Client: The target is SUI1 domain-containing protein: MSKKKNTSGIVYSTDPNFSFEREHRESAVTLPPAEQPLKVKLDTKKRAGKVVTLIDGFIGKDEDLEKLGKELKTKCGTGGSVKDGQVLIQGDYKDKIVKWLQDWGYKPALK
The starting antibody Fv is: VH: QVQLQESGPGLVKPSETLSLTCTVSGFSVSSYSWHWVRQAPGKGLEWLGVIDSDGGTDYNTPFTSRLTISVDTSKNQFSLKLSSVTAADTAVYYCARSHNNIINHWGQGTLVTVSS VL: EIVLTQSPDFQSVTPKEKVTITCRASQSLLRYLHWYQQKPDQSPKLLIKHVDILQSGIPSRFSGSGSGTDFTLTINSLEAEDAATYYCQQNYDDVWTFGQGTKLEIK

This is the structural model for those sequences.
């Protein structure tokens, strides 16, 4: 059974809070996984020798990024945060995270 | 409403340190990334650097030895110090906020002239 | 360091014409290319993010396109208020850079 695409939020034409022309386009602003320009990299600069894995480049709603962050934290079994458009995972999980993102339909770059 | 206001001396002598402060209203300086961008008279935009919400910094390559960006959370401000200035550092200096790596709010800019 | 080269440096244009500004990057940027407008004596304003996503409040006559190293900003029917300098900007790597700018003037 295939997963639903990560163009997430359900948008109904009957929702009175959406402008039909512009908000309909904006409600589809979260890009599908295959179109997300994600980058996965390691960062040691901020943690006095401790390593974190950063996932950058997500284009979409904050709630969709939060969901991705929760999925990654669950898979890694470690601490992390979602802040300012980034997912931060404590530890060196770069290779594993790239593989999991690929399994979920993303095409991350390693830079 | 987010407002960014640059402050600092408009005139700095060569070889001294240019020091500017950006006062942030409407949001916590701890919640976003904060940039300095400058524009020499009649020239284009030049990105100087950023400080992120965790205090990490990235600086444009020519400035790595002279530039410091820092945050004072108690005053809700962030600052720029650029050491050993020359006339080439004369510019309008902008502070700016980014969210999700997109700069979408800018200060009005302040002219700093480096002259004897 | 990623260099962005805009073309043209300057263009004098007639209202209602289509205007095209290009930005060439020294390496592939994925979608990490954005466009800003700066009117005389004003701070820059974001027009387009991530190549082709129009910022809220920006008129639909503005559009962006491109991929890899070649990107284009288009103004489909120029208005007098569009006289400004336009900059492309990349944040693909940790060091952000701007193009040198393209100044548009009204004939």
């Amino acid at each position: 059974m295939s997963k639903k695409k990560n163009t997430s939020g359900i948008v109904y034409s009957t929702d009175p809070n959406f402008s039909f022309e512009r908000e309909h386009r904006e409600s589809a602003v979260t890009l599908p996984p295959a179109e997300q320009p994600l980058k996965v990299k390691l960062d040691t600069k901020k943690r006095a020798g401790k390593v974190v894995t950063l996932i950058d480049g997500f284009i979409g709603k904050d709630e969709d990024l939060e969901k991705l962050g929760k999925e990654l934290k669950t898979k890694c079994g470690t601490g992390g945060s979602v802040k300012d458009g980034q997912v931060l995972i404590q530890g060196d999980y770069k290779d594993k995270i790239v593989k999991w993102l690929q399994d979920w339909g993303y095409k991350p770059a390693l830079k | 409403q987010v407002q960014l206001q640059e402050s600092g001396p408009g005139l700095v002598k060569p070889s001294e340190t240019l020091s500017l402060t950006c006062t942030v209203s409407g949001f916590s300086v701890s919640s976003y990334s904060w940039h300095w961008v400058r524009q020499a008279p009649g020239k284009g935009l030049e990105w100087l650097g950023v400080i992120d919400s965790d205090g990490g910094t990235d600086y444009n390559t020519p400035f790595t030895s002279r530039l410091t960006i820092s945050v004072d959370t108690s005053k809700n401000q962030f600052s720029l110090k650029l050491s050993s200035v020359t006339a080439a550092d004369t510019a309008v200096y902008y502070c700016a906020r980014s969210h999700n790596n997109i700069i979408n709010h800018w200060g009005q800019g302040t002219l700093v002239t480096v002259s004897s | 360091e990623i260099v962005l080269t805009q073309s043209p440096d300057f263009q004098s244009v007639t209202p209602k014409e289509k205007v095209t500004i290009t930005c060439r990057a020294s390496q592939s940027l994925l979608r990490y290319l954005h466009w800003y407008q700066q009117k005389p004596d004003q701070s820059p304003k974001l027009l387009i993010k991530h190549v082709d996503i129009l910022q809220s409040g920006i008129p639909s006559r503005f559009s962006g396109s491109g991929s890899g190293t070649d990107f284009t900003l288009t103004i489909n029917s120029l208005e007098a208020e569009d006289a400004a300098t336009y900059y492309c900007q990349q944040n693909y790597d940790d060091v952000w850079t701007f193009g040198q700018g393209t100044k548009l003037e009204i004939k």

Consultant: All structures and binding effects discussed here are computed predictions, not laboratory measurements.

Client: Numbering each chain sequentially, with H: for heavy, L: for light and no prefix for the target, how does L:Y32H with L:H50A fare?

Consultant: It ranks about level with the start, which remains the running best. Histidine at L:32 in CDR-L1 keeps tyrosine's hydrogen bond to the P37 backbone and its packing against P37, K39 and G57, suggesting that one polar ring can replace another. In CDR-L2, alanine still touches I59, as L:H50 does.

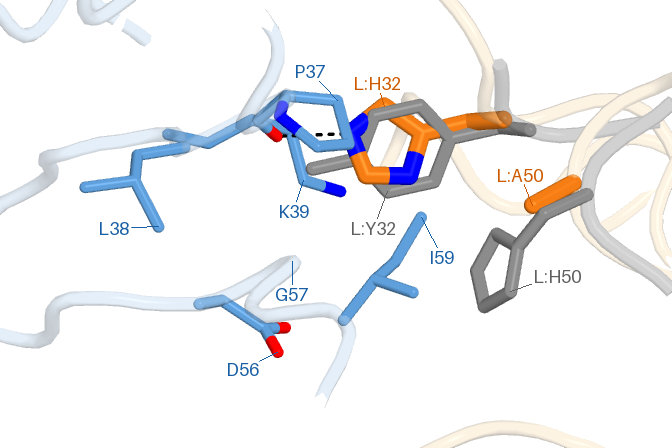
L:Y32H and L:H50A are shown near P37, K39, G57 and I59, with old side chains gray, new ones orange and target residues blue. Throughout, dashed lines are the polar contacts of just the one model drawn; only those that persist from model to model count as bonds in the text.

Client: What about L:R31L with L:Y92Q?

Consultant: This candidate ranks far worse. In the running best, L:R31 in CDR-L1 lies against the target's L31 and P37, while L:Y92 in CDR-L3 rests on K39 and hydrogen-bonds to it through its own backbone. The candidate cannot be placed reliably on the target, and neither substitution can be blamed individually.

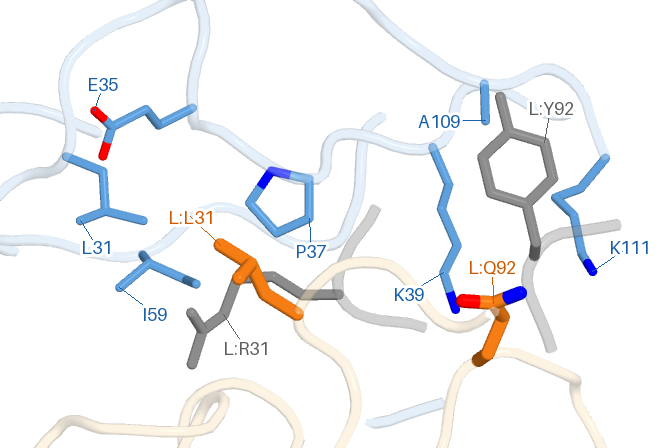
L:R31L and L:Y92Q appear with target residues L31, P37 and K39.

Client: And L:Y32L alone?

Consultant: It is predicted to diminish binding greatly. No dependable binding arrangement emerges. Leucine is hydrophobic but has neither a flat ring nor a side-chain donor for the P37 backbone. Tyrosine and histidine offer both, which may explain the difference.

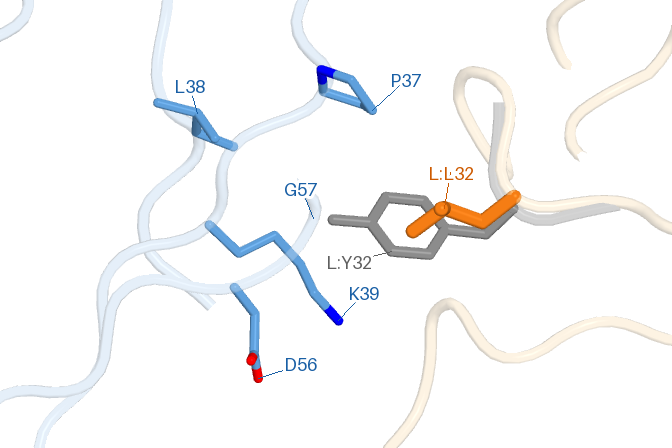
The L:Y32L variant is laid onto the earlier design's pose beside P37, K39 and G57.

Client: What does H:N101K do in CDR-H3?

Consultant: It ranks better and becomes the running best. Asparagine only grazes D56, whereas lysine lies against both D56 and Q86 as the antibody shifts. Its length probably helps it reach this surface, and its positive charge should suit the nearby aspartate, although no salt bridge appears in this candidate.

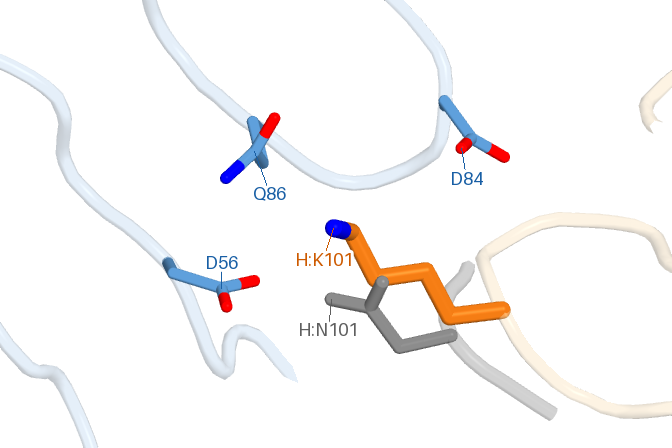
H:N101K is shown with D56, D84 and Q86.

Client: On that background, how about H:G55L with H:K101T?

Consultant: That is expected to be a weaker binder, so H:K101 stays. Threonine keeps the Q86 contact but gives up D56, and in the altered pose L:R31 leaves the target's L31 and I59. Neither residue at H:55 in CDR-H2 touches the target consistently. Losing lysine is a plausible cause, but replacing a flexible glycine could also disturb its loop.

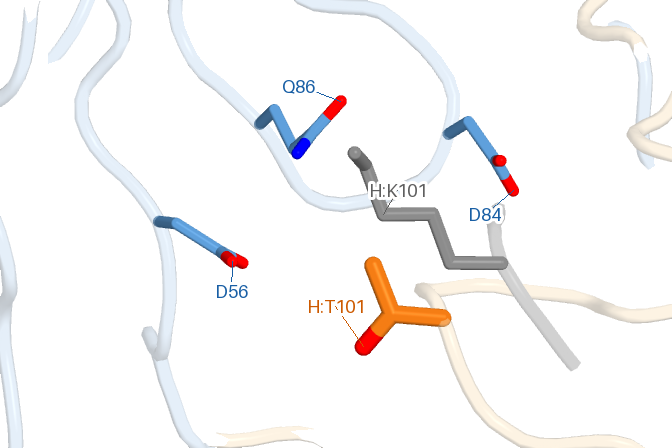
H:K101T appears beside D56, D84 and Q86.

Client: What happens with H:S33Y and H:G56N?

Consultant: The pair ranks worse and is set aside. In CDR-H1, tyrosine presses against D84, which serine only brushes in the running best. At H:56 in CDR-H2, asparagine has as little contact with K46 as glycine does. The pose moves, but these contacts do not explain the decline.

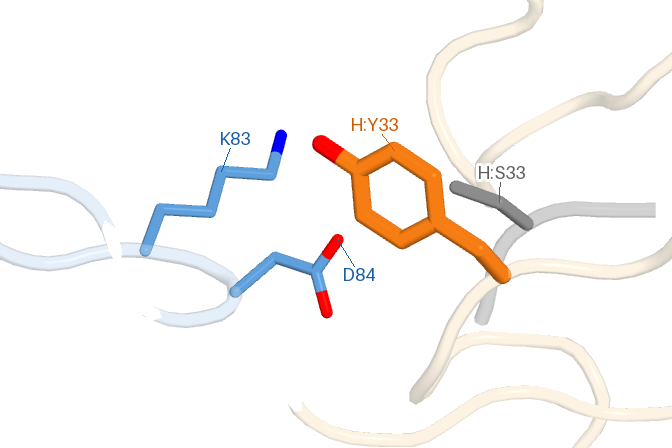
H:S33Y is drawn with K83 and D84.

Client: And H:K101V together with L:R31Y?

Consultant: Predicted binding diminishes sharply. The running best has H:K101 against D56 and Q86, and L:R31 against the target's L31, P37 and I59, while this candidate has no trustworthy pose. Two long, positively charged side chains disappear at once, so their effects cannot be separated.

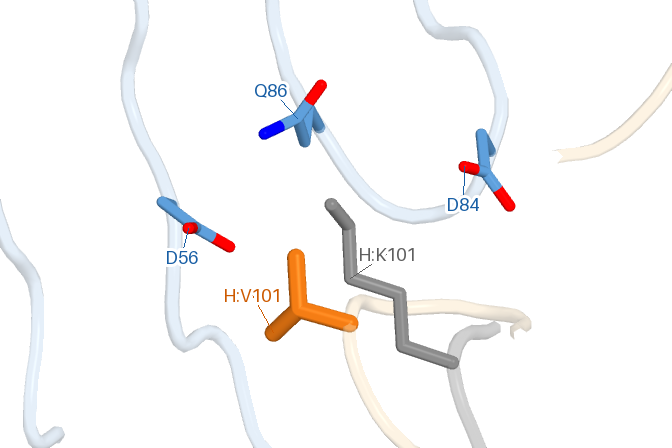
H:K101V is shown alongside D56, D84 and Q86.

Client: How does H:N100A with L:R31E compare?

Consultant: It ranks far below the running best. In CDR-H3, alanine keeps backbone hydrogen bonding to D84 but loses asparagine's bonds to D62 and the G85 backbone. Glutamate at L:31 retains P37 while losing the target's L31 and I59. Elsewhere, H:K101 leaves Q86 and L:L30 leaves P37, though H:S53 gains a bond to K83. Both substitutions shed contacts, so either or both could be responsible.

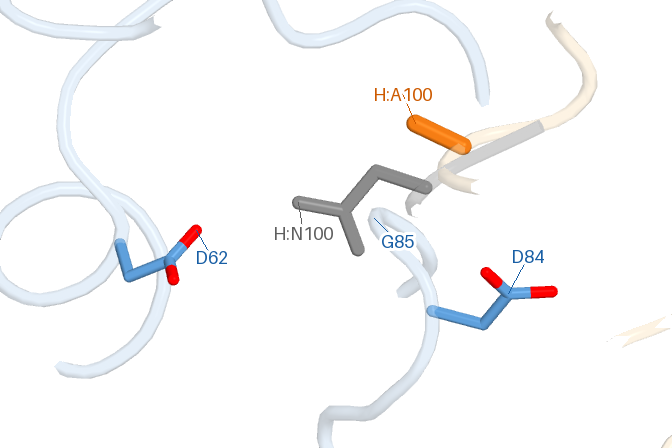
H:N100A appears with D62, D84 and G85.

Client: What about L:I53V in CDR-L2?

Consultant: A weaker binder is expected, so isoleucine stays. It just reaches I59, and the shorter valine makes no lasting target contact. Reach may matter here, although so faint a contact is a thin explanation, especially as the pose also changes.

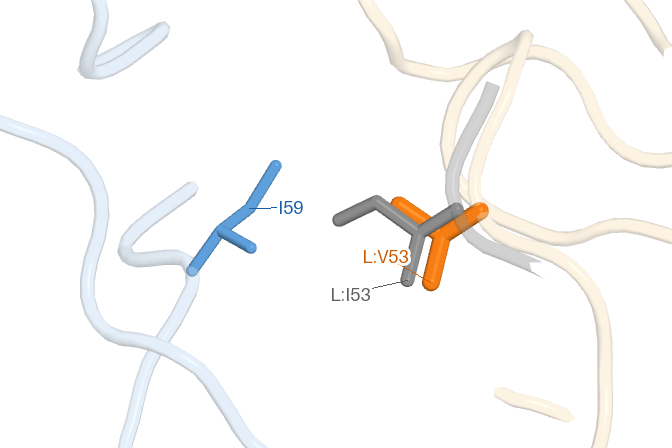
L:I53V is drawn next to I59.

Client: How does H:N100R fare?

Consultant: It is predicted to boost binding and joins H:N101K in the running best. Asparagine's hydrogen bond to D62 gives way to salt bridges with D62 and E26. Arginine loses the bond to the G85 backbone but bonds to the backbones of F58 and G60, while keeping the G85 packing and its own backbone bond to D84. Its long side chain ends in a charged group rich in hydrogen-bond donors, which seems well matched to these acids and backbone oxygens. As the antibody resettles, H:K101 also forms a salt bridge with D56, and H:S53 bonds to K83.

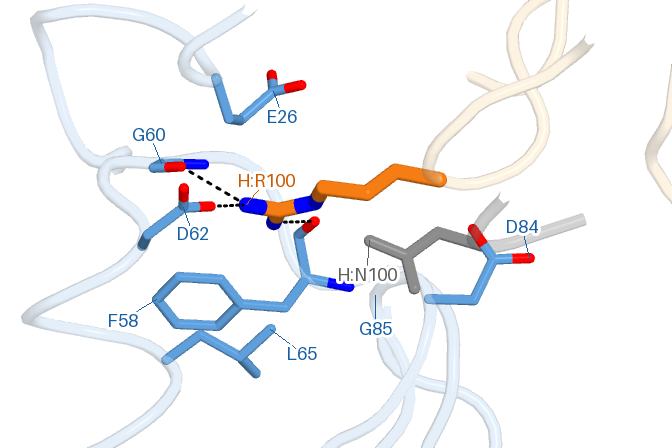
H:N100R is shown among E26, F58, G60, D62, D84 and G85.

Client: And H:S28T in CDR-H1?

Consultant: The ranking is essentially unchanged, and serine stays. Neither side chain engages the target steadily, which fits a neutral result. H:K101 slips away from Q86 without evident cost.

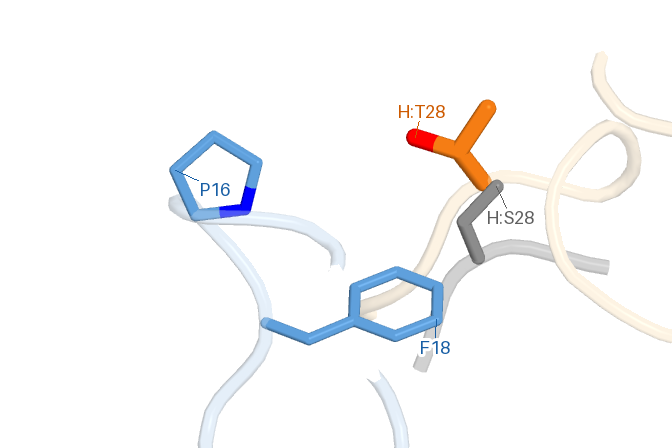
H:S28T appears with P16 and F18.

Client: What does L:R31H do by itself?

Consultant: It is expected to make a much weaker binder. Arginine spans the target's L31, P37 and I59, whereas histidine yields no convincing pose. This isolates L:31 as a sensitive position, consistent with the paired candidates carrying leucine, tyrosine or glutamate there. Arginine's partners are nonpolar, so its long, flexible shape may matter, though a role for charge cannot be excluded.

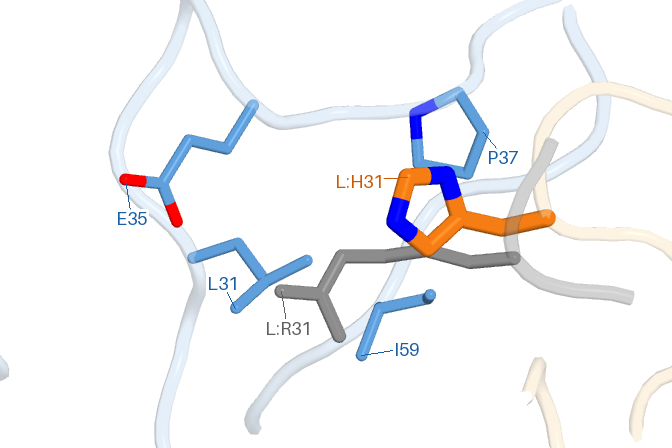
L:R31H is drawn with target residues L31, E35, P37 and I59.

Client: How about H:N104Y in CDR-H3?

Consultant: It ranks about the same and is not carried forward. Tyrosine makes a hydrogen bond to E26, where asparagine has no persistent contact. A new bond need not help, perhaps because both partners must give up bonds to water to form it.

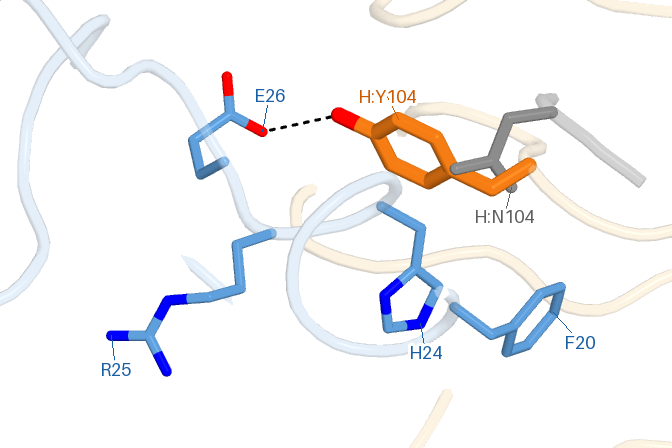
H:N104Y is shown near F20, H24, R25 and E26.

Client: And L:Y32T?

Consultant: This substitution is predicted to diminish binding, so tyrosine stays. Threonine loses the bond to the P37 backbone and the packing against P37, K39 and G57. A salt bridge between L:K49 and E26 also goes. Threonine has a hydroxyl but is probably too short to use it here. Taken with histidine and leucine, this points to a preference for a ring that can donate a hydrogen bond.

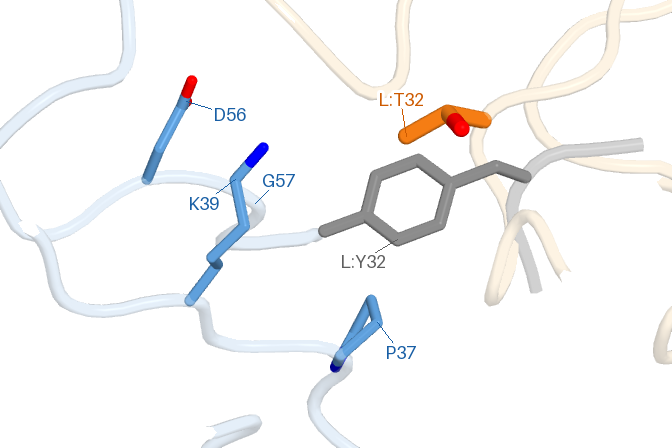
L:Y32T appears beside P37, K39, D56 and G57.

Client: What comes of L:L30I in CDR-L1?

Consultant: Expected binding holds about steady, and the running best stands. Both isomers rest against P37, so either hydrophobic shape seems adequate. The contacts from H:K101 to Q86 and from L:K49 to E26 disappear, suggesting that neither is essential.

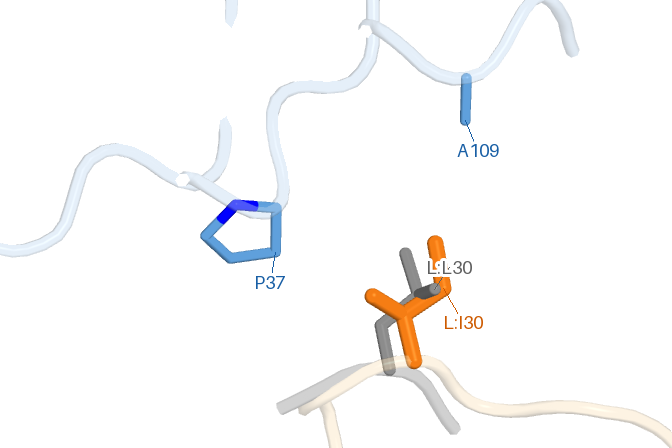
L:L30I is drawn with P37 and A109.

Client: What about H:G56L with L:I53R?

Consultant: This candidate ranks better, and both substitutions enter the running best. Leucine at H:56 lies against K46 and R47, presumably along their hydrocarbon stems, where glycine has no stable contact. Arginine at L:53 turns a glancing touch on I59 into packing and adds a hydrogen bond to the V29 backbone. In the shifted pose, H:D58 gains a salt bridge with K46 and L:Y32 bonds to the D56 backbone, while H:K101 leaves Q86 and L:K49 loses its bridge to E26. Both new side chains extend the antibody's reach, but neither can be credited alone.

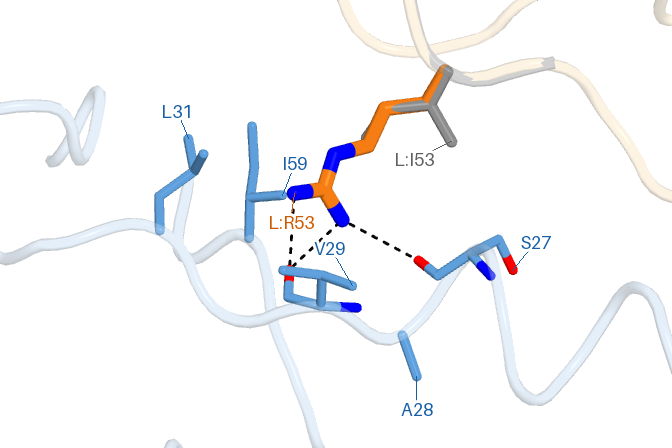
L:I53R is shown near target residues V29, L31 and I59, with the old binder laid onto the new pose.

Client: Which candidate is best overall?

Consultant: The one combining H:G56L, H:N100R, H:N101K and L:I53R. It ranks far better than the start, with moderate confidence in its predicted interface. Its sequence is: VH: QVQLQESGPGLVKPSETLSLTCTVSGFSVSSYSWHWVRQAPGKGLEWLGVIDSDGLTDYNTPFTSRLTISVDTSKNQFSLKLSSVTAADTAVYYCARSHRKIINHWGQGTLVTVSS VL: EIVLTQSPDFQSVTPKEKVTITCRASQSLLRYLHWYQQKPDQSPKLLIKHVDRLQSGIPSRFSGSGSGTDFTLTINSLEAEDAATYYCQQNYDDVWTFGQGTKLEIK

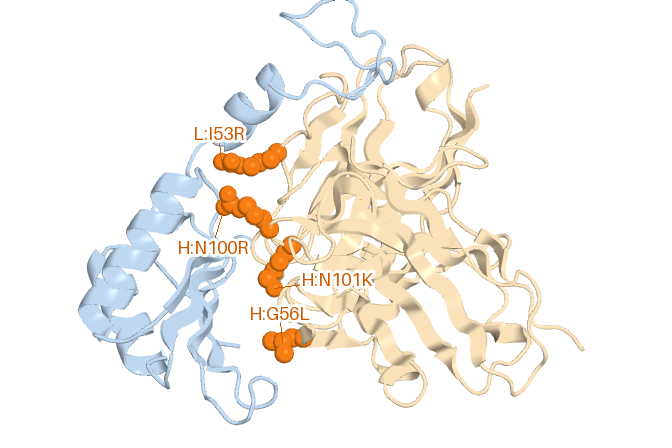
The whole final complex shows the target in pale blue, the binder in pale orange and side chains that differ from the start as orange spheres.

Client: So what does this target want from a binder?

Consultant: In CDR-H3, the predictions favor long, positive side chains facing an acidic surface: arginine at H:100 for D62 and the F58 and G60 backbones, and lysine at H:101 beside D56. Around P37 and I59, they favor arginine at L:31, a hydrogen-bonding ring at L:32, and leucine or isoleucine at L:30. Leucine at H:56 and arginine at L:53 are favored as a pair.

The modelled interface also matches target lysines with aspartates: H:D54 with K83, H:D58 with K46 and L:D94 with K41. H:S33 bonds to D84 and L:Y92 holds K39, though no candidate isolates any of these positions.

The predictions argue against replacing L:R31, putting leucine or threonine at L:32, or shortening L:53 to valine. Small side chains at H:100 and H:101 and tyrosine at H:33 also look unfavorable, although that evidence comes from paired substitutions.